A binder for this site faces a mixed chemical problem: it has to cover aromatic and aliphatic side chains while accommodating the arginines, lysines and aspartates among them, on a surface made of both helices and loops. The target was an N-terminal phage integrase SAM-like domain-containing protein from Enterococcus, possibly just one domain of it.

Target sequence: SQSTMLFEEFFYKLFLPYYQGKVEERTYKNRLSTFKKNFSYFFKMELRKIRPIDIQKWQNNLLSKYKNSYVRNMYGIFQMSLDQAVVLGLLEKNPAKVIGNVKKRKTTVDFWTKEEFTKVISTFYIDDLY

The starting design was a 70-residue minibinder that met the target with two helices and a C-terminal loop.

Starting sequence: SEPEKFDKAEKLIEEASKTYSAFKKAKKKYPADSPEVKKAKKIAAKAQLKLYAYRDENPEMSDVEDFFNQ

This is the structural model for those sequences.
Amino acid sequence: SQSTMLFEEFFYKLFLPYYQGKVEERTYKNRLSTFKKNFSYFFKMELRKIRPIDIQKWQNNLLSKYKNSYVRNMYGIFQMSLDQAVVLGLLEKNPAKVIGNVKKRKTTVDFWTKEEFTKVISTFYIDDLY
Amino acid sequence: SEPEKFDKAEKLIEEASKTYSAFKKAKKKYPADSPEVKKAKKIAAKAQLKLYAYRDENPEMSDVEDFFNQ
């Protein structure tokens, strides 16, 4: 029944088709193997029994192997998947929101905005940027 | 690999930020039409062009949130 669905079944039957509809086909094809690899941790867990501590252990394991930016993206995908599970009535609450994601890059990283950069580029001849 | 793509994007962001900071410093030290400001502006523009090209090549990096303008 829906109350005993494993994450693996949810992932393949419900999440992947949902994700495929949200992104370009090239993106879907490129990311599929990475999703399978990184989310296999949860595959044999019942969806409704995934706890914040399970998610924290998973995130910590990813951080032991990868830098924050990649872990942040992967966590974001996982959180999105469980948000969809809530929308579909398979979960009452999203446990990934309890733990929270790794922090973004600091907002003080600074370069031209898109609008500013358009103006900047217009001041160069193409061979100057060669 | 995917993790390496994210690492490269972070390095491109850092380089664009670093060269932009150098451009701002040059603007404070030298006249706007000076060779120093023009050179620093060109270096920063090239770095940001490279970053935006990489963004366009890798749309999957922004599938849940805007990675490049965060």

All structures and outcomes here were computed rather than measured, with each effect judged by comparing predicted interfaces. Each variant added one mutation to the best design so far.

The first variant, K42Q in the binder's second helix, left the ranking about the same. Lysine had rested against target F124 and D128, while glutamine kept the F124 contact and hydrogen-bonded to the backbone of D128. One long polar side chain could apparently stand in for the other, and the starting design was retained.

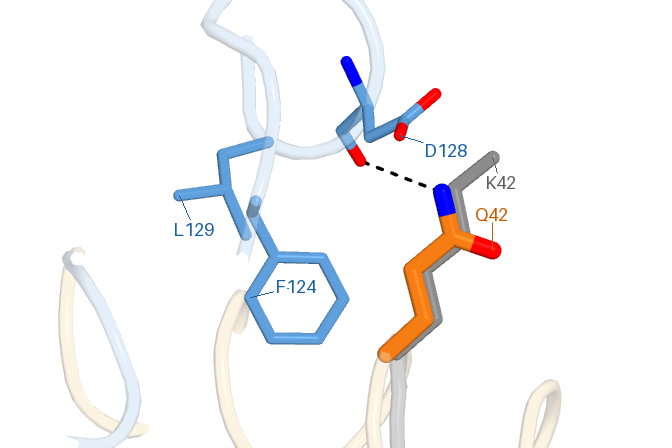
K42Q beside target F124, D128 and L129, with the old side chain gray, the new one orange and target residues blue. Each close-up shows one of several predicted models, with close polar atoms joined by dashes; only those that persist from model to model count as bonds in the text.

F6M, in the first helix, made little difference to predicted affinity. Methionine preserved the ring's contacts with target Y70 and N73 and also reached S69, while a few polar contacts were exchanged elsewhere. A flexible hydrophobic chain seemed an adequate substitute for the ring, but the mutation was not carried forward.

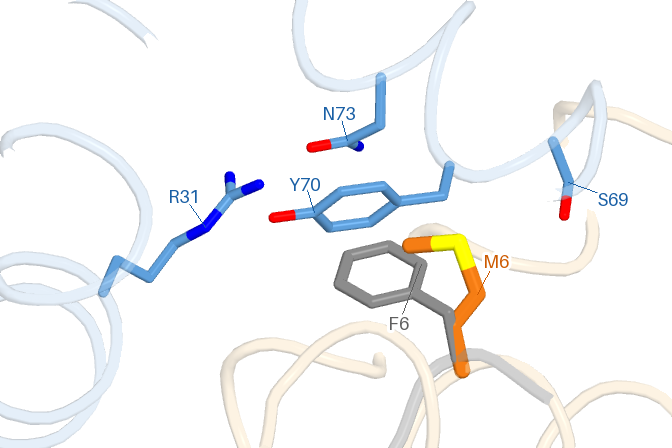
F6M with target R31, S69, Y70 and N73.

With F67I, in the C-terminal loop, the design ranked higher. Isoleucine gave up the ring's contact with target S69 and kept the backbone hydrogen bond to target R105. Binder F6 now reached S69 instead, and binder S17 met target V109, so a smaller side chain in the loop may have let the first helix settle more closely. This became the best design so far.

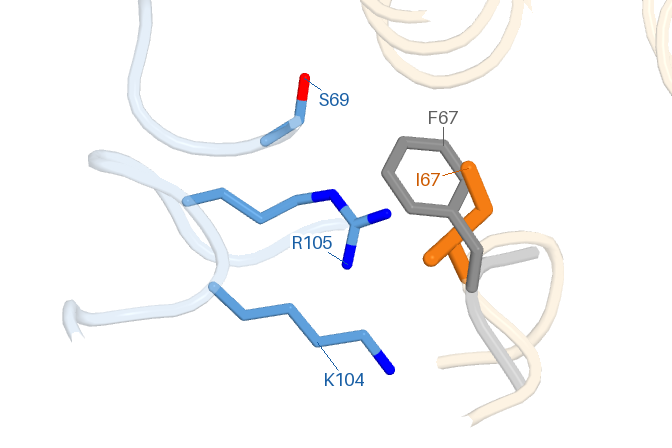
F67I near target S69, K104 and R105.

The F6P variant was predicted to bind far worse. Phenylalanine had covered target S69, Y70 and N73, but with proline the binder could not be placed reliably, leaving no new contacts to interpret. Proline lacks the amide hydrogen used in helical bonding, so it may have distorted the helix as well as removing a large contact surface.

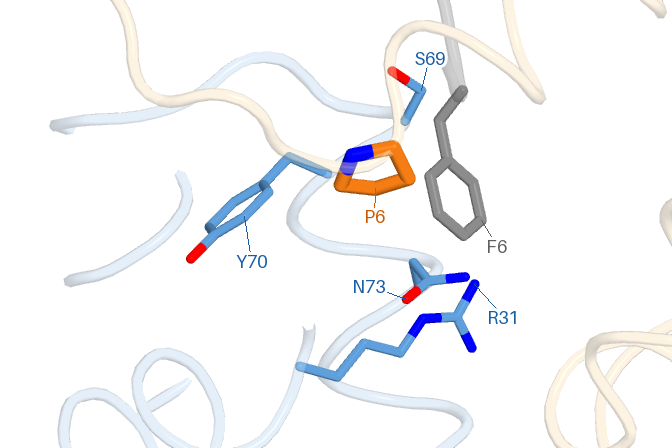
F6P shown with target R31, S69, Y70 and N73.

For F68V, in the loop, the predicted effect was negative. Phenylalanine had only grazed target F111, whereas valine lay against target G76. Binder D63 stopped packing against target Y19, and binder F6 lost target S69. The change of partners suggests that the loop rearranged at a cost to other contacts.

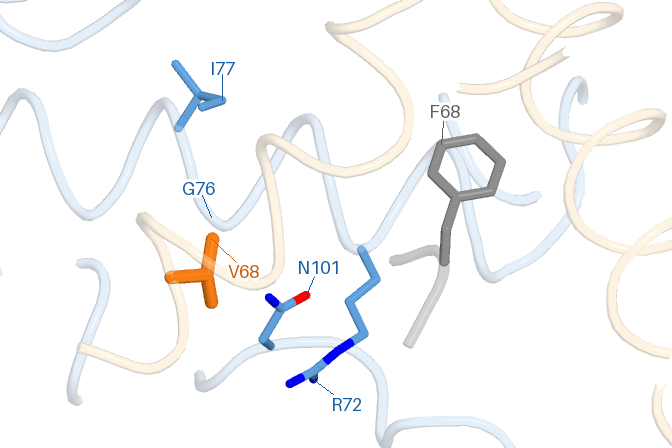
F68V with target R72, G76, I77 and N101, the old binder overlaid on the new pose.

E10F, in the first helix, decreased predicted affinity. Both side chains touched target S69, but only glutamate could form the salt bridge with target R105, and binder I13 also lost its contact with that arginine. The added hydrophobic surface probably did not repay the loss of a charge pair.

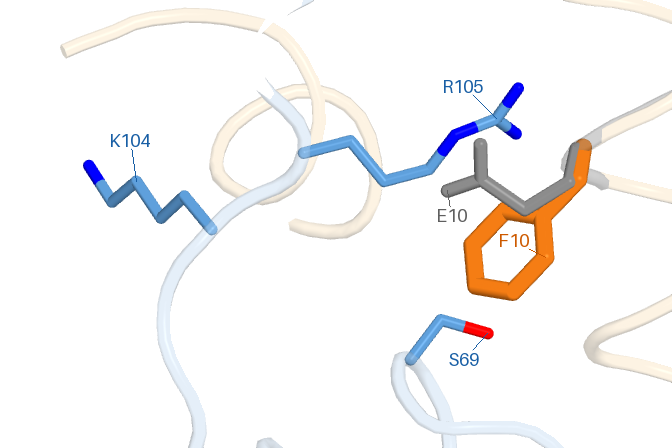
E10F beside target S69, K104 and R105.

The variant carrying P3E, near the start of the first helix, ranked far lower. Glutamate lay against target Y66 and Y70, as proline had, so the local contacts do not explain so large a drop. Proline's rigid, nonpolar ring may suit the two tyrosines better than a charged chain does, or it may help position the helix, along which binder E10 lost target S69 and binder I13 lost target R105.

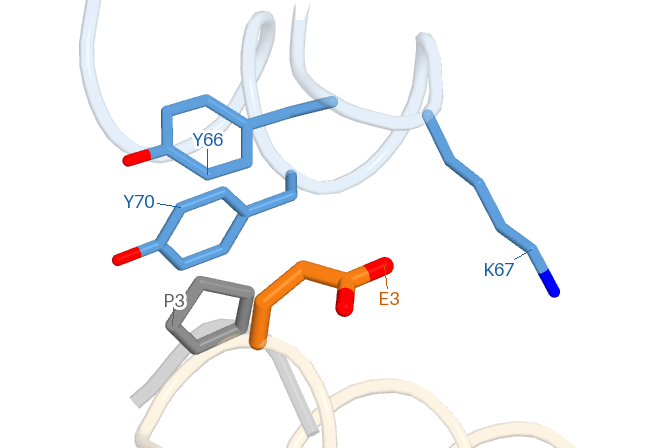
P3E with target Y66, K67 and Y70.

Y52W, in the second helix, was predicted to bind worse. Tryptophan kept tyrosine's contact with target F117 and added one with K114, but binder F6 and I13 lost contacts on the other helix. The larger ring may have shifted how the binder sat, a reminder that a local gain has to be weighed across the whole interface.

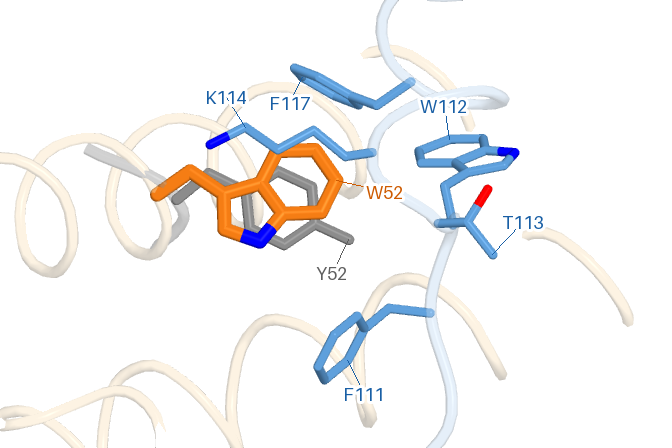
Y52W among target F111, W112, T113, K114 and F117.

Predicted affinity decreased with F68Y. Where phenylalanine had made only a glancing contact, tyrosine hydrogen-bonded to target R105 and lay against both R105 and V109. Meanwhile binder I13 lost R105, and binder F6 and E10 lost target S69. As with valine, giving this loop position new partners seemed to disturb existing ones.

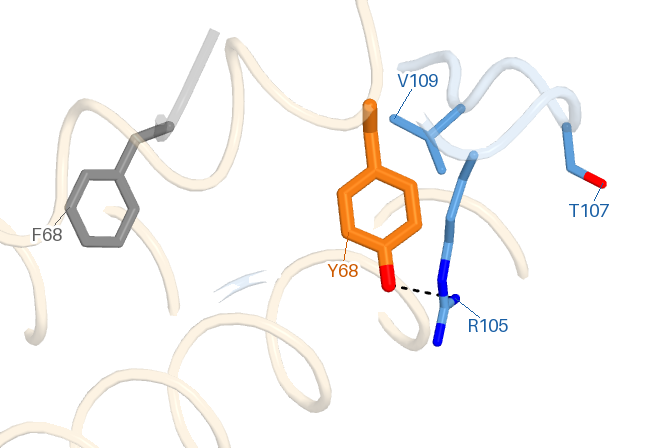
F68Y with target R105, T107 and V109, the old binder overlaid on the new pose.

E2R, a charge reversal at the start of the first helix, had a strongly negative predicted effect. Glutamate had formed a salt bridge with target R31, hydrogen-bonded to Y70 and packed against T34 and Y70. Arginine merely brushed the latter two, and the backbone bond from binder I67 to target R105 also disappeared. Replacing attraction to R31 with repulsion probably loosened this end of the binder.

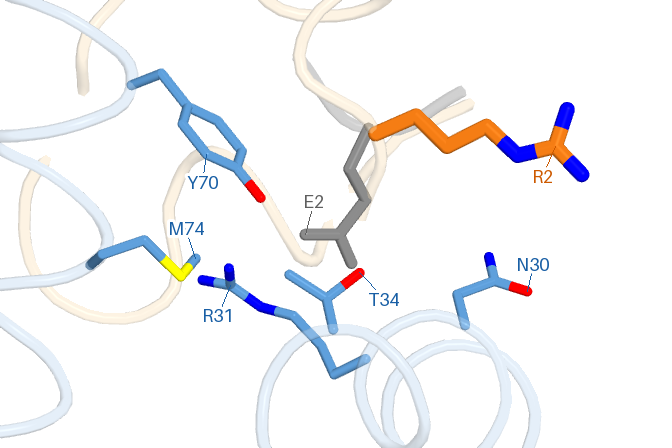
E2R near target N30, R31, T34, Y70 and M74.

With F6T the design ranked far lower. No trustworthy placement emerged to compare with phenylalanine's contacts at target S69, Y70 and N73. Threonine is short, polar and branched next to the backbone, which helices tend to disfavor. Taken with methionine and proline, it suggests that this position needs a sizeable hydrophobic side chain that is comfortable in a helix.

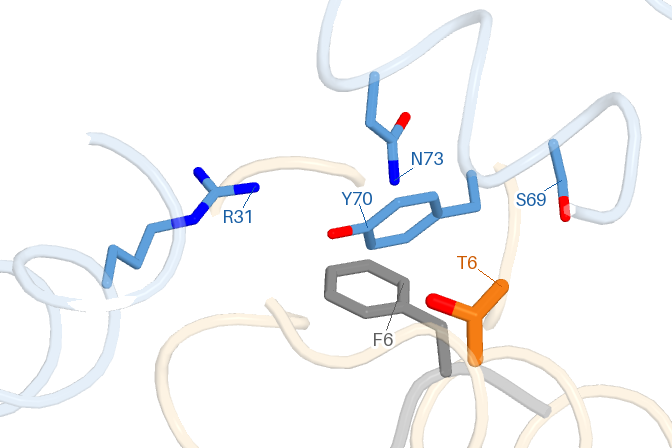
F6T alongside target R31, S69, Y70 and N73.

K24E, a charge reversal late in the first helix, increased predicted affinity. In the F67I design, lysine made only marginal contact with target D110, and glutamate had no consistent partner at all. Binder E65 gained packing against target R72, but the contacts offer little explanation. A more negative binder may simply suit a site rich in arginine and lysine. K24E/F67I became the best design so far.

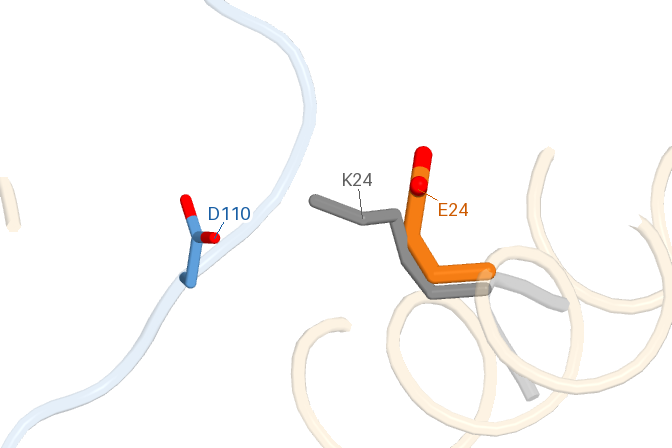
K24E and target D110.

The Y52A variant was predicted to bind far worse. Tyrosine had leaned on target F117, while alanine made no lasting contact. Binder I13 and S17 also lost target V109, and S17 lost its hydrogen bond to the backbone of target D110. Since tryptophan had also ranked lower, a ring of about tyrosine's size may be what seats the helices against the target.

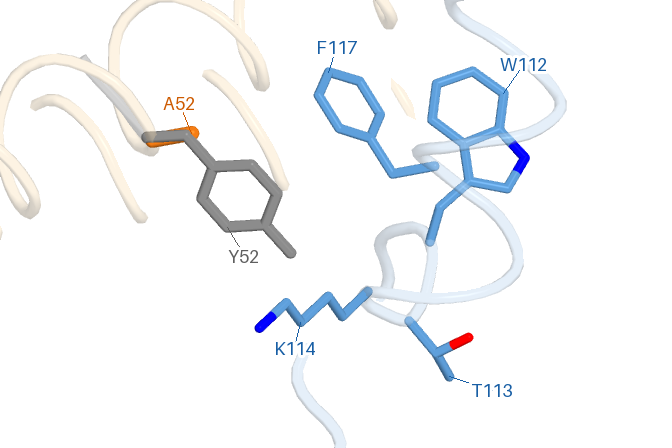
Y52A with target W112, T113, K114 and F117.

For Y20K, in the first helix, the predicted effect was strongly negative. Lysine touched the same target residues as tyrosine, D110, F111 and W112, and even added a salt bridge to D110, though binder A16 lost F111. An extra charge pair apparently could not replace a flat ring beside two aromatic side chains.

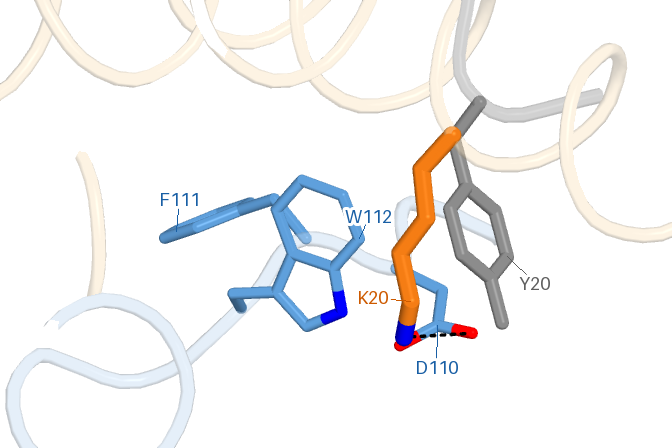
Y20K beside target D110, F111 and W112.

L49M, in the second helix, ranked about level with the best design so far. Leucine had touched target F117, I121, L129 and Y130, whereas methionine kept only L129. The contacts do not explain why this cost so little, although both side chains are hydrophobic and favor helices. Leucine stayed.

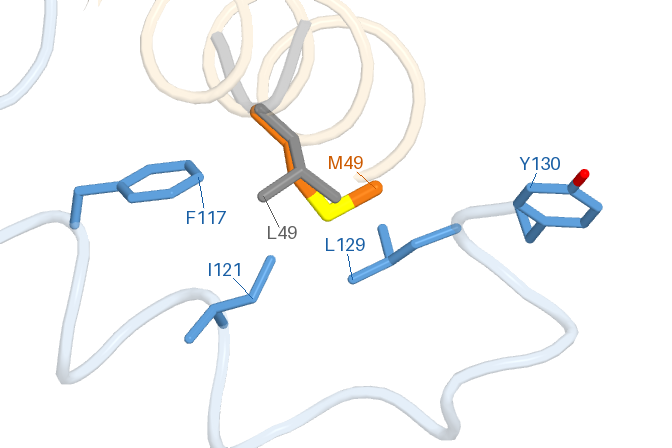
L49M among target F117, I121, L129 and Y130.

L49V, at the same position, ranked lower. Valine retained target F117, L129 and Y130 but not I121, and binder Y52 gained hydrogen bonds to the target backbone. Losing I121 is unlikely to be the whole reason, because methionine had lost it too. Valine's shorter reach or poorer fit to a helix is more consistent with both results.

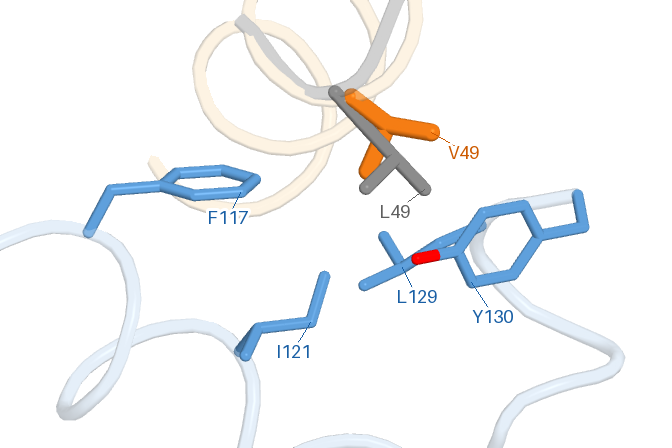
L49V among target F117, I121, L129 and Y130.

Predicted affinity decreased sharply with Y20W. Tryptophan kept target F111 and W112 but lost D110. Binder S17 no longer bonded to the D110 backbone or touched target V109, and binder A16 lost F111, although the second helix gained contacts. Together with the lysine result, this suggests that tyrosine's particular size and shape mattered, beyond being aromatic.

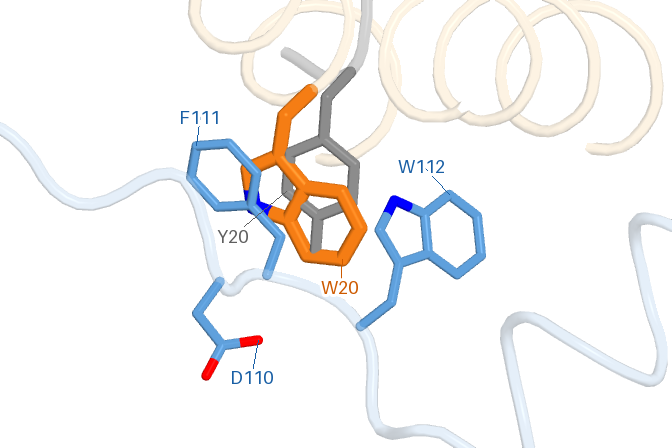
Y20W beside target D110, F111 and W112.

V64I, in the loop, had a negative predicted effect. Both side chains sat against target G76, I77 and M80, but binder D66 and N69 lost their backbone hydrogen bonds to target K104, and binder E65 stopped packing against target R72. One extra carbon in a snug site may have displaced the stretch of loop that followed.

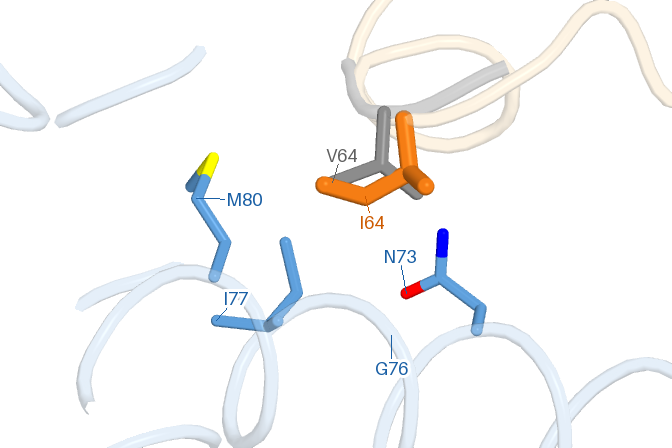
V64I with target N73, G76, I77 and M80.

The A44S variant, changed in the second helix, was predicted to bind worse. Serine kept alanine's contact with target W112 and added a hydrogen bond to it, so the contacts alone do not account for the result. A hydroxyl must shed water to enter an interface, and the new bond may not have covered that cost.

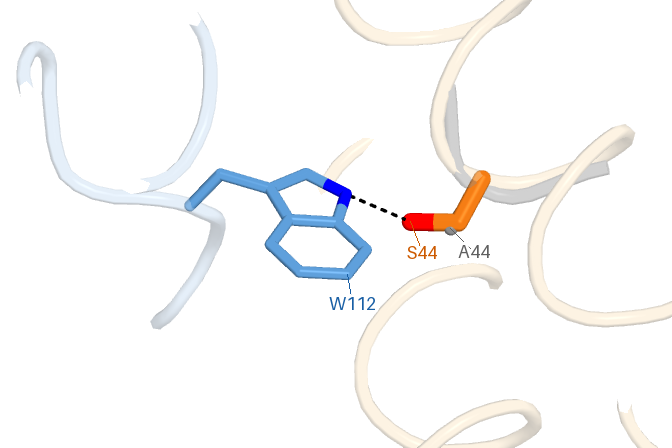
A44S next to target W112.

The best design overall was K24E/F67I, which ranked higher than the start and had a confidently predicted interface.

Final sequence: SEPEKFDKAEKLIEEASKTYSAFEKAKKKYPADSPEVKKAKKIAAKAQLKLYAYRDENPEMSDVEDIFNQ

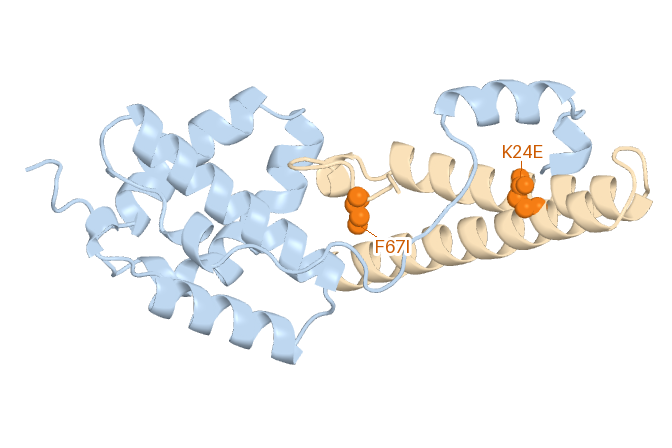
The final complex, with the target pale blue, the binder pale orange and binder side chains E24 and I67 as orange spheres.

For this target, the predictions favored closely sized nonpolar side chains against the aromatic patches. On the binder, that meant proline at position 3 against target Y66 and Y70, and phenylalanine or methionine at 6 against target Y70 and N73. Tyrosine was preferred at binder position 20 beside target F111 and W112, and at 52 against target F117. Binder position 44 favored alanine over serine, and 49 accepted leucine or methionine. In the loop, valine at 64 suited the surface formed by target G76, I77 and M80, and isoleucine was preferred to phenylalanine at 67.

The predictions also favored acidic side chains facing the target's arginines: binder E2 and D63 paired with target R31, binder E10 with target R105, and binder E65 with target R72, although D63 and E65 were never varied. Glutamate was preferred at binder position 24 even without a direct partner.

The changes they disfavored were a positive charge facing target R31, proline or threonine at binder position 6, enlarging or removing the rings at 20 and 52, and replacing binder F68 with valine or tyrosine. Several variants gained a hydrogen bond or salt bridge and still ranked lower, so preserving the existing fit appeared to matter more than adding a contact.